A phenylalanine on a loop, just ahead of a strand, is the most distinctive residue of this site on the DUF7661 domain-containing protein from Microbulbifer. The binder is a 126-residue nanobody. All structures and outcomes here come from computation, and none has been measured in an experiment.

Target sequence: MERYKYNIFGREVLVERNKNHWKTFYQSSEGKRRDTEIFVPPEITEGELTQYLSDLCHEWATERHPFVVRLGKK

Starting nanobody: QVQLVESGGGLVQPGGSLRLSCAASGFSFSSSSINIMGWFRQAPGQGLEAVAAINLKTGIAYYADSVKGRFTISRDNSKNTLYLQMNSLRAEDTAVYYCAADKSKYTVDPLDFEYWGQGTLVTVSS

The predicted pose of the binder on its target:
Amino acid sequence: MERYKYNIFGREVLVERNKNHWKTFYQSSEGKRRDTEIFVPPEITEGELTQYLSDLCHEWATERHPFVVRLGKK
Amino acid sequence: QVQLVESGGGLVQPGGSLRLSCAASGFSFSSSSINIMGWFRQAPGQGLEAVAAINLKTGIAYYADSVKGRFTISRDNSKNTLYLQMNSLRAEDTAVYYCAADKSKYTVDPLDFEYWGQGTLVTVSS
Repeated sequence: MERYKYNIFGREVLVERNKNHWKTFYQSSEGKRRDTEIFVPPEITEGELTQYLSDLCHEWATERHPFVVRLGKK
Repeated sequence: QVQLVESGGGLVQPGGSLRLSCAASGFSFSSSSINIMGWFRQAPGQGLEAVAAINLKTGIAYYADSVKGRFTISRDNSKNTLYLQMNSLRAEDTAVYYCAADKSKYTVDPLDFEYWGQGTLVTVSS
């Protein structure tokens, strides 16, 4: 299982690759995970992930948070 | 076709300053589908790291935490040139610096950038 931590226009999202699918979660400071409505198709590769999230979530962009940033791989 | 040519690298002492330039040809900053440009760096034995980026249409900039307050990205549309002003340089800023450009509006991930310069070396050493 591969995990990628993102800041998507100010929202911290954990993006996990299982064998055949992606899952996404918001993560609270207390370690609780909450499902997102973000669907990442299984054919999206790790190298395509950042561009895909930015296209999907572009309406989240604000002047304060105008970027999608990969914070690290877990 | 799109070309990016960096210049301004060199040897500088810690605490010094350099200004990098990236001359762009094959598109105009003000009138093309290219929306984001940035500076990336690669230190010996390291991967590519985003340093700073700017949306060419809005002027809004991204800075890596390691360079905030020391580096400034800017552009001059009349010269079709991107700049990186680097102040208060440290030994850990030593790297090859690359200019890059892409159609995306929001990415600072080097994997997403389509167009790349050939790089300019910055060495910070006493």

Numbering runs sequentially along each chain, with no antibody scheme. Substitutions are always in the binder, and each candidate is compared with the parent sequence, meaning the best design so far. The starting nanobody has no reliable modelled position on the target.

The first candidate combines Y62->F in CDR2 with D109->T and D112->K in CDR3, and it is predicted to lose affinity. It removes a hydroxyl and makes CDR3 more positive, but neither design docks convincingly, so no contact explains the loss.

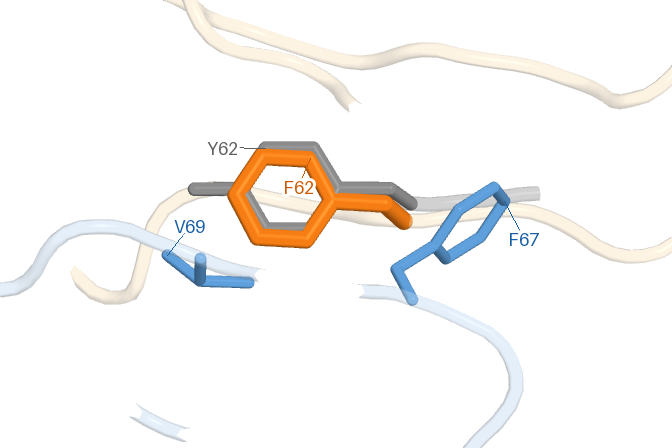
Binder Y62->F beside target F67 and V69, with the old side chain in gray, the new one in orange and target residues in blue. Each close-up shows one of several predicted models, with close polar atoms joined by dashes; a bond that most other predictions lack is treated as absent in the text.

With Y106->R, V108->W and D112->W, all in CDR3, modelled target engagement is reduced. The loop takes on a positive charge and two bulky rings, and the binder's placement stays uncertain.

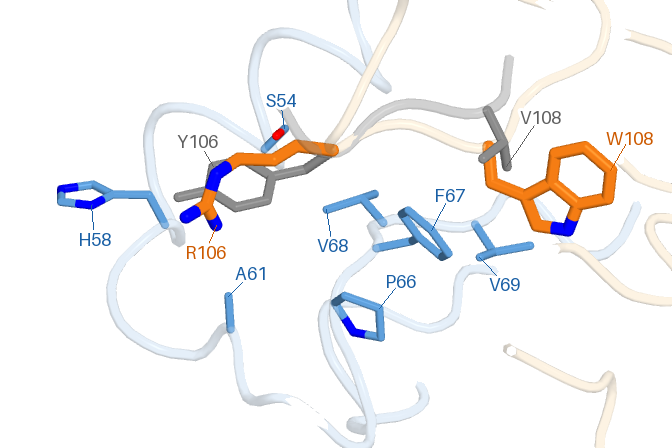
Binder Y106->R and V108->W with target S54, H58, A61 and P66 through V69.

In the S104->M candidate, the predicted association is weaker than in the parent sequence. A small polar CDR3 residue becomes longer and greasier, but there is no dependable interface from which to read a cause.

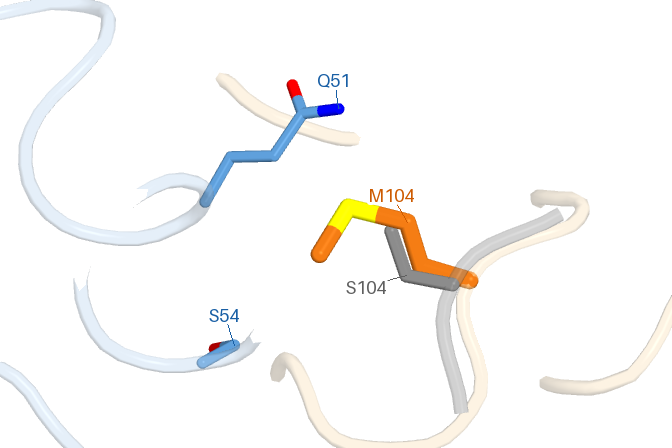
Binder S104->M with target Q51 and S54.

The candidate carrying I60->L and Y62->I in CDR2 and K105->Y in CDR3 is expected to be a weaker binder. Reshaping the CDR2 side chains and trading a charge for a ring leaves the docking unresolved.

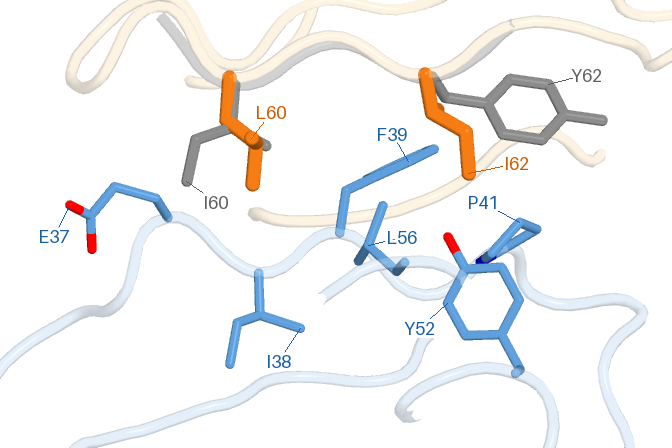
Binder I60->L and Y62->I near target E37, F39, Y52 and L56, with the parent laid onto the candidate's pose.

For Y62->V, S104->L and V108->M, computed affinity goes down. All three new side chains are hydrophobic, yet they bring no well-defined binding mode, and their effects cannot be separated.

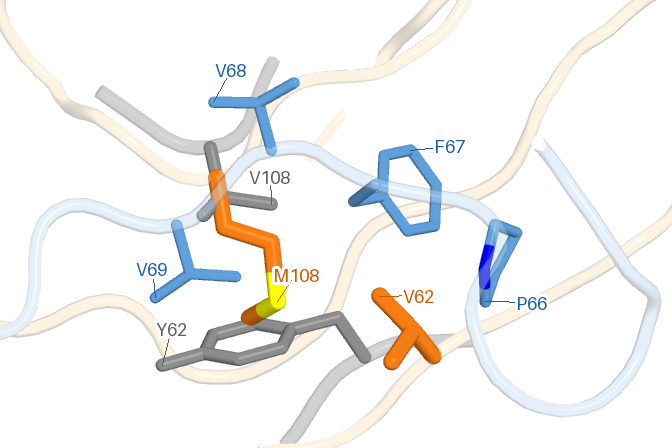
Binder V108->M and Y62->V with target P66 through V69.

Combining A61->H in CDR2 with Y106->L and V108->P in CDR3 compromises predicted affinity. Proline restricts the backbone and removes an amide hydrogen, though without a credible complex it cannot be singled out.

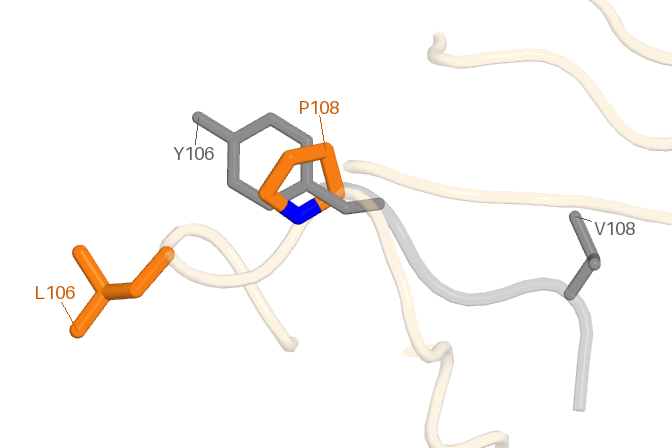
Binder Y106->L and V108->P, with the parent laid onto the candidate's pose.

The I60->G candidate gains a great deal of predicted affinity and becomes the parent sequence. The nanobody now has a defined position, with G60 in CDR2 just brushing the target loop at E63, P66 and F67. Glycine has no side chain to offer, so the benefit probably comes from removing bulk or freeing the backbone. Either could let nearby binder residues A53, N55 and Y62 settle against target F67, as they do in this model.

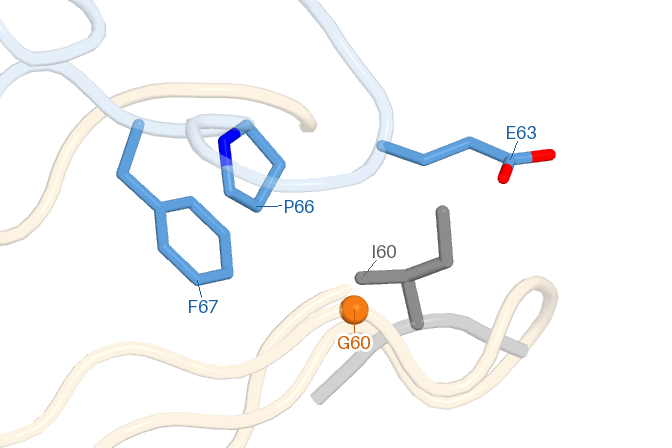
Binder I60->G with target E63, P66 and F67.

With V108->D, modelled engagement is sharply reduced. In the parent, this CDR3 valine rests on target F67 and V69 while its backbone hydrogen-bonds to the backbone of target V68 and R70, much as neighboring strands pair. With aspartate, the defined docking disappears. The likely reason is the cost of burying a charge against a hydrophobic patch.

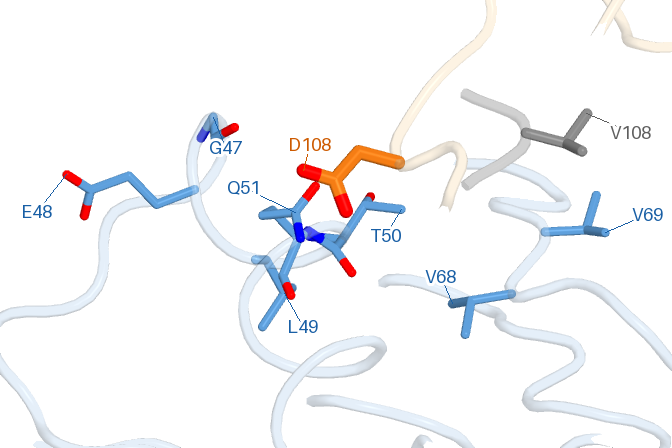
Binder V108->D laid onto the parent's pose, with target G47 through Q51, V68 and V69.

In the candidate with A53->L, G60->H and T107->Y, the predicted association is far weaker. Locally, things look richer: binder L53 reaches target V69 as well as F67, H60 leans on target E63 and P66, and Y107 in CDR3 keeps threonine's contacts with target T50 and Q51 while adding S54 and a hydrogen bond to Q51. However, binder V108 loses its packing against F67. The larger residues may be propping the center of the interface apart.

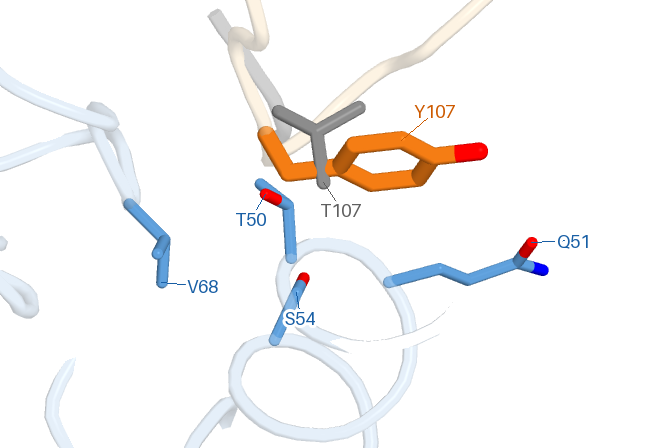
Binder T107->Y with target T50, Q51, S54 and V68.

The D109->E candidate is expected to be a much weaker binder. Binder D109 hydrogen-bonds to target T50 and forms a salt bridge with target R70. Glutamate keeps both interactions, but it sits close to the like charge of target E46 and no longer packs against T50, and the backbone hydrogen bond from binder V108 to R70 is lost. One extra methylene appears to be enough to disturb the strand pairing.

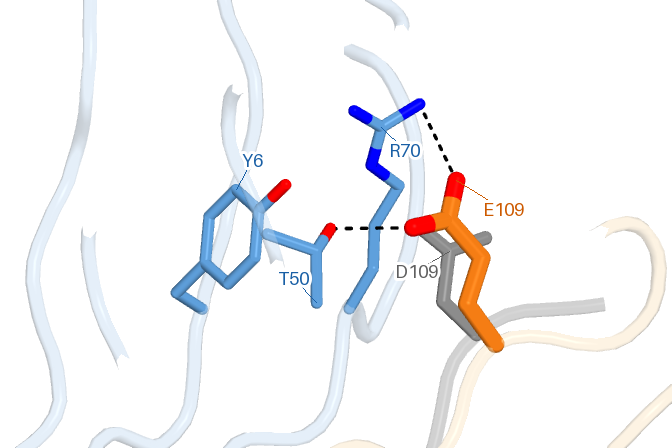
Binder D109->E with target Y6, T50 and R70.

For A61->L, D109->T and L111->F, computed affinity drops steeply, and the binder can no longer be placed reliably. In the parent, A61 only skims the target loop and L111 only skims target E46 and R70. Losing the D109 salt bridge is a plausible cause, although added bulk at the other two positions could contribute.

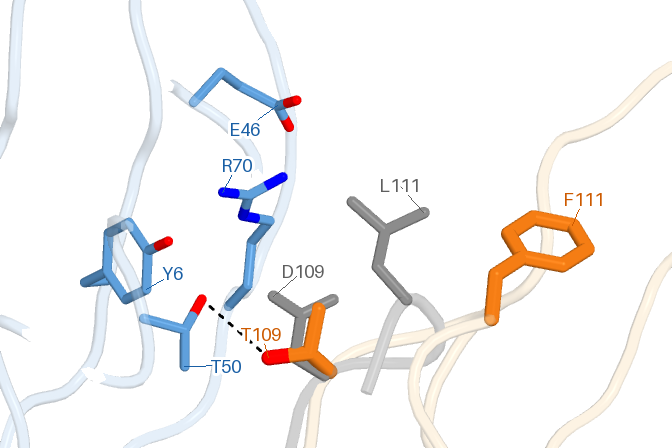
Binder D109->T and L111->F with target Y6, E46, T50 and R70.

Together, N55->R, K105->F and V108->R severely compromise predicted affinity. Binder N55 and V108 both lie against target F67 in the parent, while K105 makes only glancing contact. The candidate has no trustworthy docking, perhaps because long, charged arginines suit the surroundings of that ring poorly.

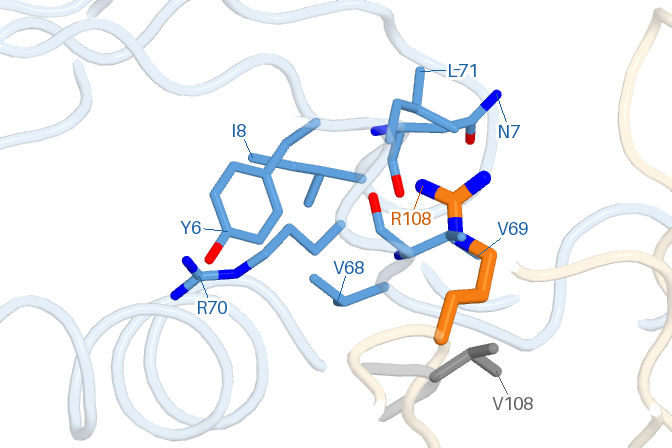
Binder V108->R laid onto the parent's pose, with target Y6 through I8 and V68 through L71.

The candidate with Y62->F, Y106->F and D112->N gains substantially in predicted affinity, and all three substitutions pass into the parent sequence. Binder F62 keeps target F67 and V69 and adds L71. F106 gives up contact with target A61 but stays on F9 and retains its backbone hydrogen bond to V68. Where D112 hardly reached target G47 and T50, N112 hydrogen-bonds to the G47 backbone, and binder L111 now rests against target R70. An amide can donate a hydrogen bond where a carboxylate cannot, which may help, but the three changes share the credit.

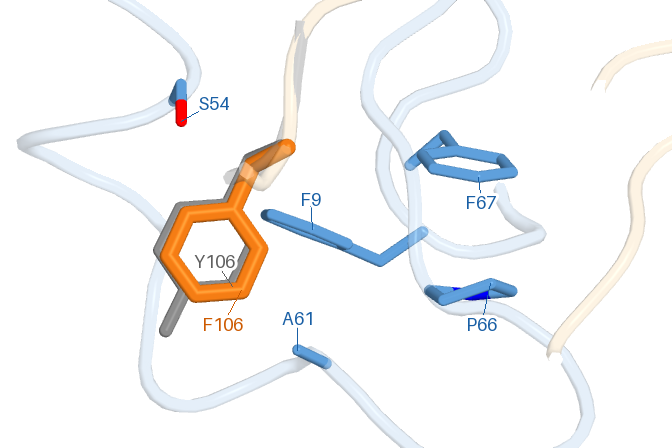
Binder Y106->F with target F9, S54, A61, P66 and F67.

With K105->V, V108->I and D109->Y, modelled engagement is greatly reduced and no clear binding mode survives. Tyrosine removes the charge that paired with target R70, and isoleucine adds bulk where valine fits against target F67 and V69. Either could be responsible, as could the change at the lightly engaged position 105.

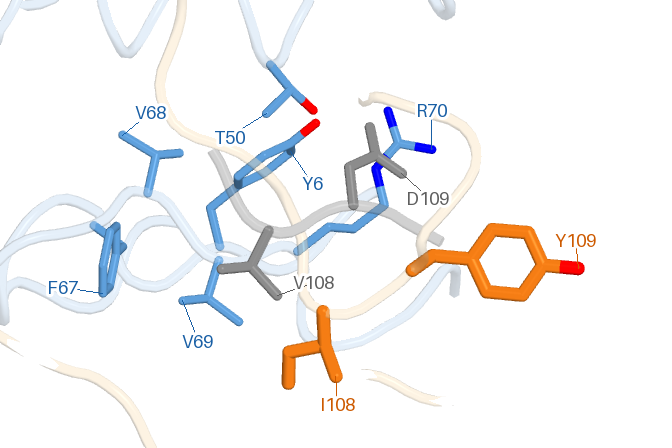
Binder V108->I and D109->Y with target Y6, T50 and F67 through R70.

In the A53->I, I54->V and L111->E candidate, the predicted association is far weaker, and the placement again becomes uncertain. Isoleucine may crowd target F67 where alanine fitted, while binder I54 had little contact to lose. Glutamate might in principle pair with target R70, which L111 lay against, but target E46 is also nearby and could repel it.

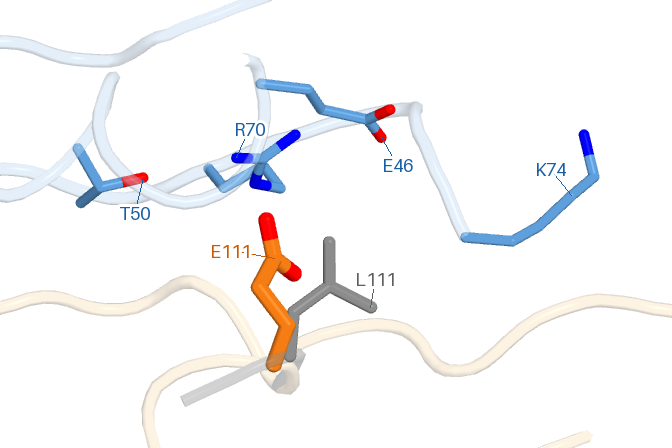
Binder L111->E laid onto the parent's pose, with target E46, T50, R70 and K74.

The F62->Y candidate is about the same as the parent sequence in predicted binding, so F62 stays. Tyrosine still covers target F67 and V69, although contact with L71 goes, as does the packing of binder T107 on target Q51. Either ring seems acceptable, which suggests that the earlier large gain came mostly from Y106->F, D112->N or both.

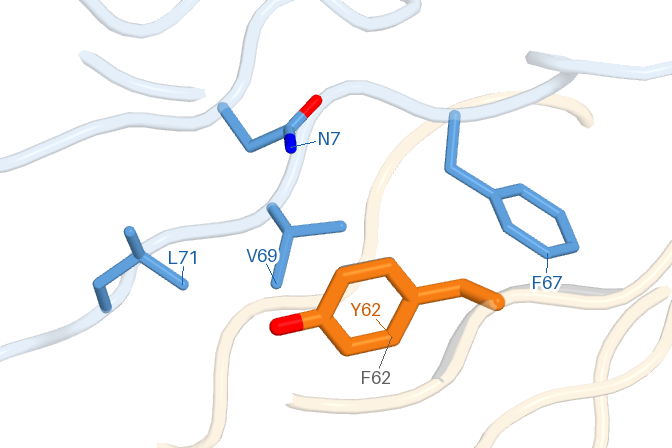
Binder F62->Y with target N7, F67, V69 and L71.

For A61->T, T107->A and N112->K, computed affinity goes up, and this candidate becomes the parent sequence. Binder T61 remains as peripheral as alanine was, and A107 only grazes target T50 and Q51, where threonine sat snugly. K112 keeps the hydrogen bond to the target G47 backbone and adds packing there. Meanwhile binder F106 picks up target H58, and L111 eases away from target R70. A smaller residue at 107 may let CDR3 sit better along the helix, but no candidate tests that alone.

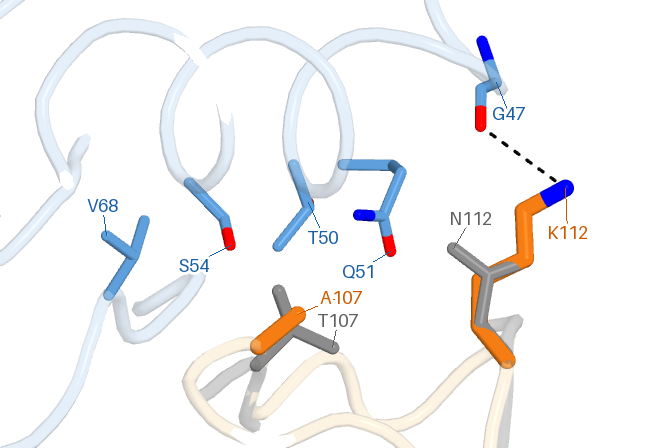
Binder T107->A and N112->K with target G47, T50, Q51, S54 and V68.

The combination of V108->H, L111->S and K112->Q heavily compromises predicted affinity and leaves no dependable complex. Histidine puts a larger, polar ring where valine met target F67 and V69, making it the main suspect. Binder L111 had only a faint contact with target R70, but replacing the lysine at target G47 may also matter.

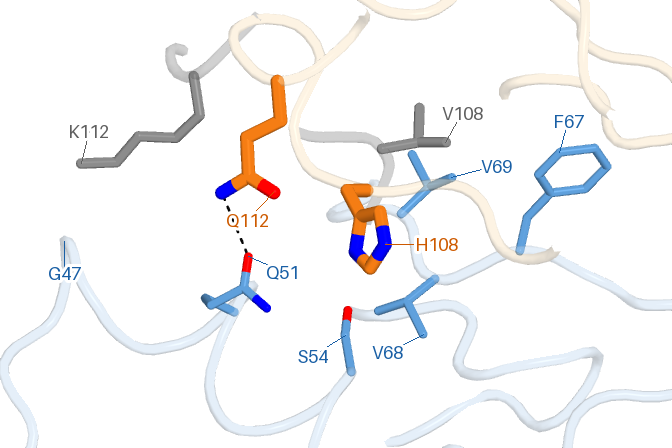
Binder V108->H and K112->Q with target G47, Q51, S54 and F67 through V69.

The candidate with I54->L, F62->I and S104->T loses a great deal of predicted affinity, and the parent sequence stands. The contacts say little about why. Binder position 54 still just brushes target F67, I62 meets F67 and V69 as phenylalanine does in this parent, and T104 adds a slight touch on target Q51 where serine had no steady partner. A branched side chain at 62 may cover the patch less well than a flat ring.

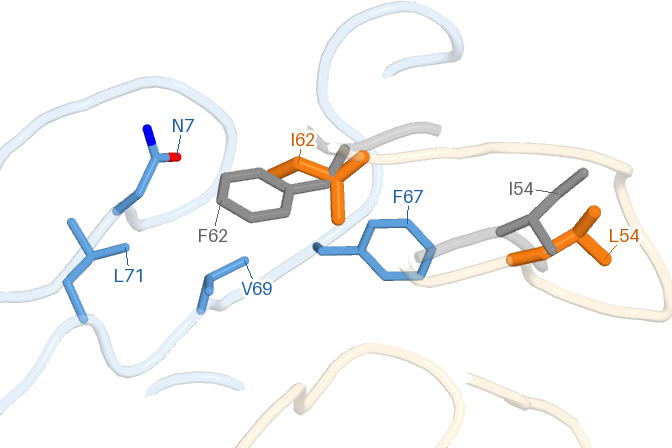
Binder F62->I and I54->L with target N7, F67, V69 and L71.

The best design overall carries I60->G, A61->T, Y62->F, Y106->F, T107->A and D112->K, and it is predicted to bind far better than the starting nanobody, with a well-defined interface.

Final sequence: QVQLVESGGGLVQPGGSLRLSCAASGFSFSSSSINIMGWFRQAPGQGLEAVAAINLKTGGTFYADSVKGRFTISRDNSKNTLYLQMNSLRAEDTAVYYCAADKSKFAVDPLKFEYWGQGTLVTVSS

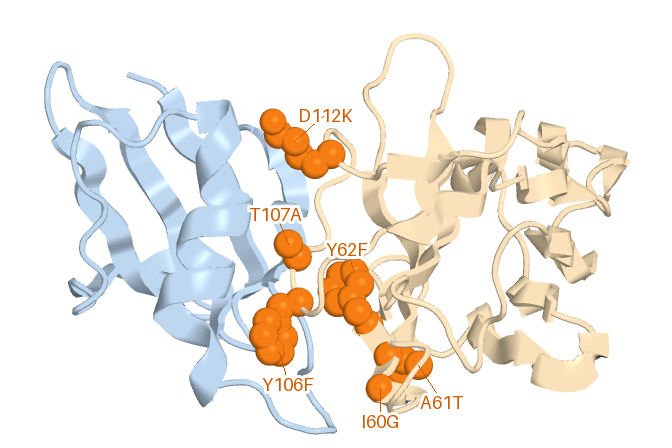
The whole final complex, with the target in pale blue, the binder in pale orange and side chains that differ from the start as orange spheres.

What the predictions favor against this target is a close, mostly nonpolar fit around its F67 and V69. Binder I36, A53, N55, F62 and V108 surround the F67 ring, with either phenylalanine or tyrosine serving at 62. Glycine at binder position 60, next to the target loop, is the clearest single benefit.

In CDR3, the models favor backbone pairing with target V68 and R70, supplied by a compact valine at 108 and a phenylalanine at 106 whose ring lies on target F9, H58 and A61. They prefer a short aspartate at 109, which hydrogen-bonds to target T50 and lies against R70, although the salt bridge of the earlier parents is not evident in the final model. A small residue at 107 and a hydrogen-bond donor at 112, facing target G47, also look favorable, on the evidence of combined substitutions only.

The predictions argue against a charge at 108 or a longer acid at 109 and, less directly, against extra bulk at 53, 55 or 108 and the loss of the ring at 62. Added contacts around the edge do not appear to pay when V108 loses part of its hold on the target.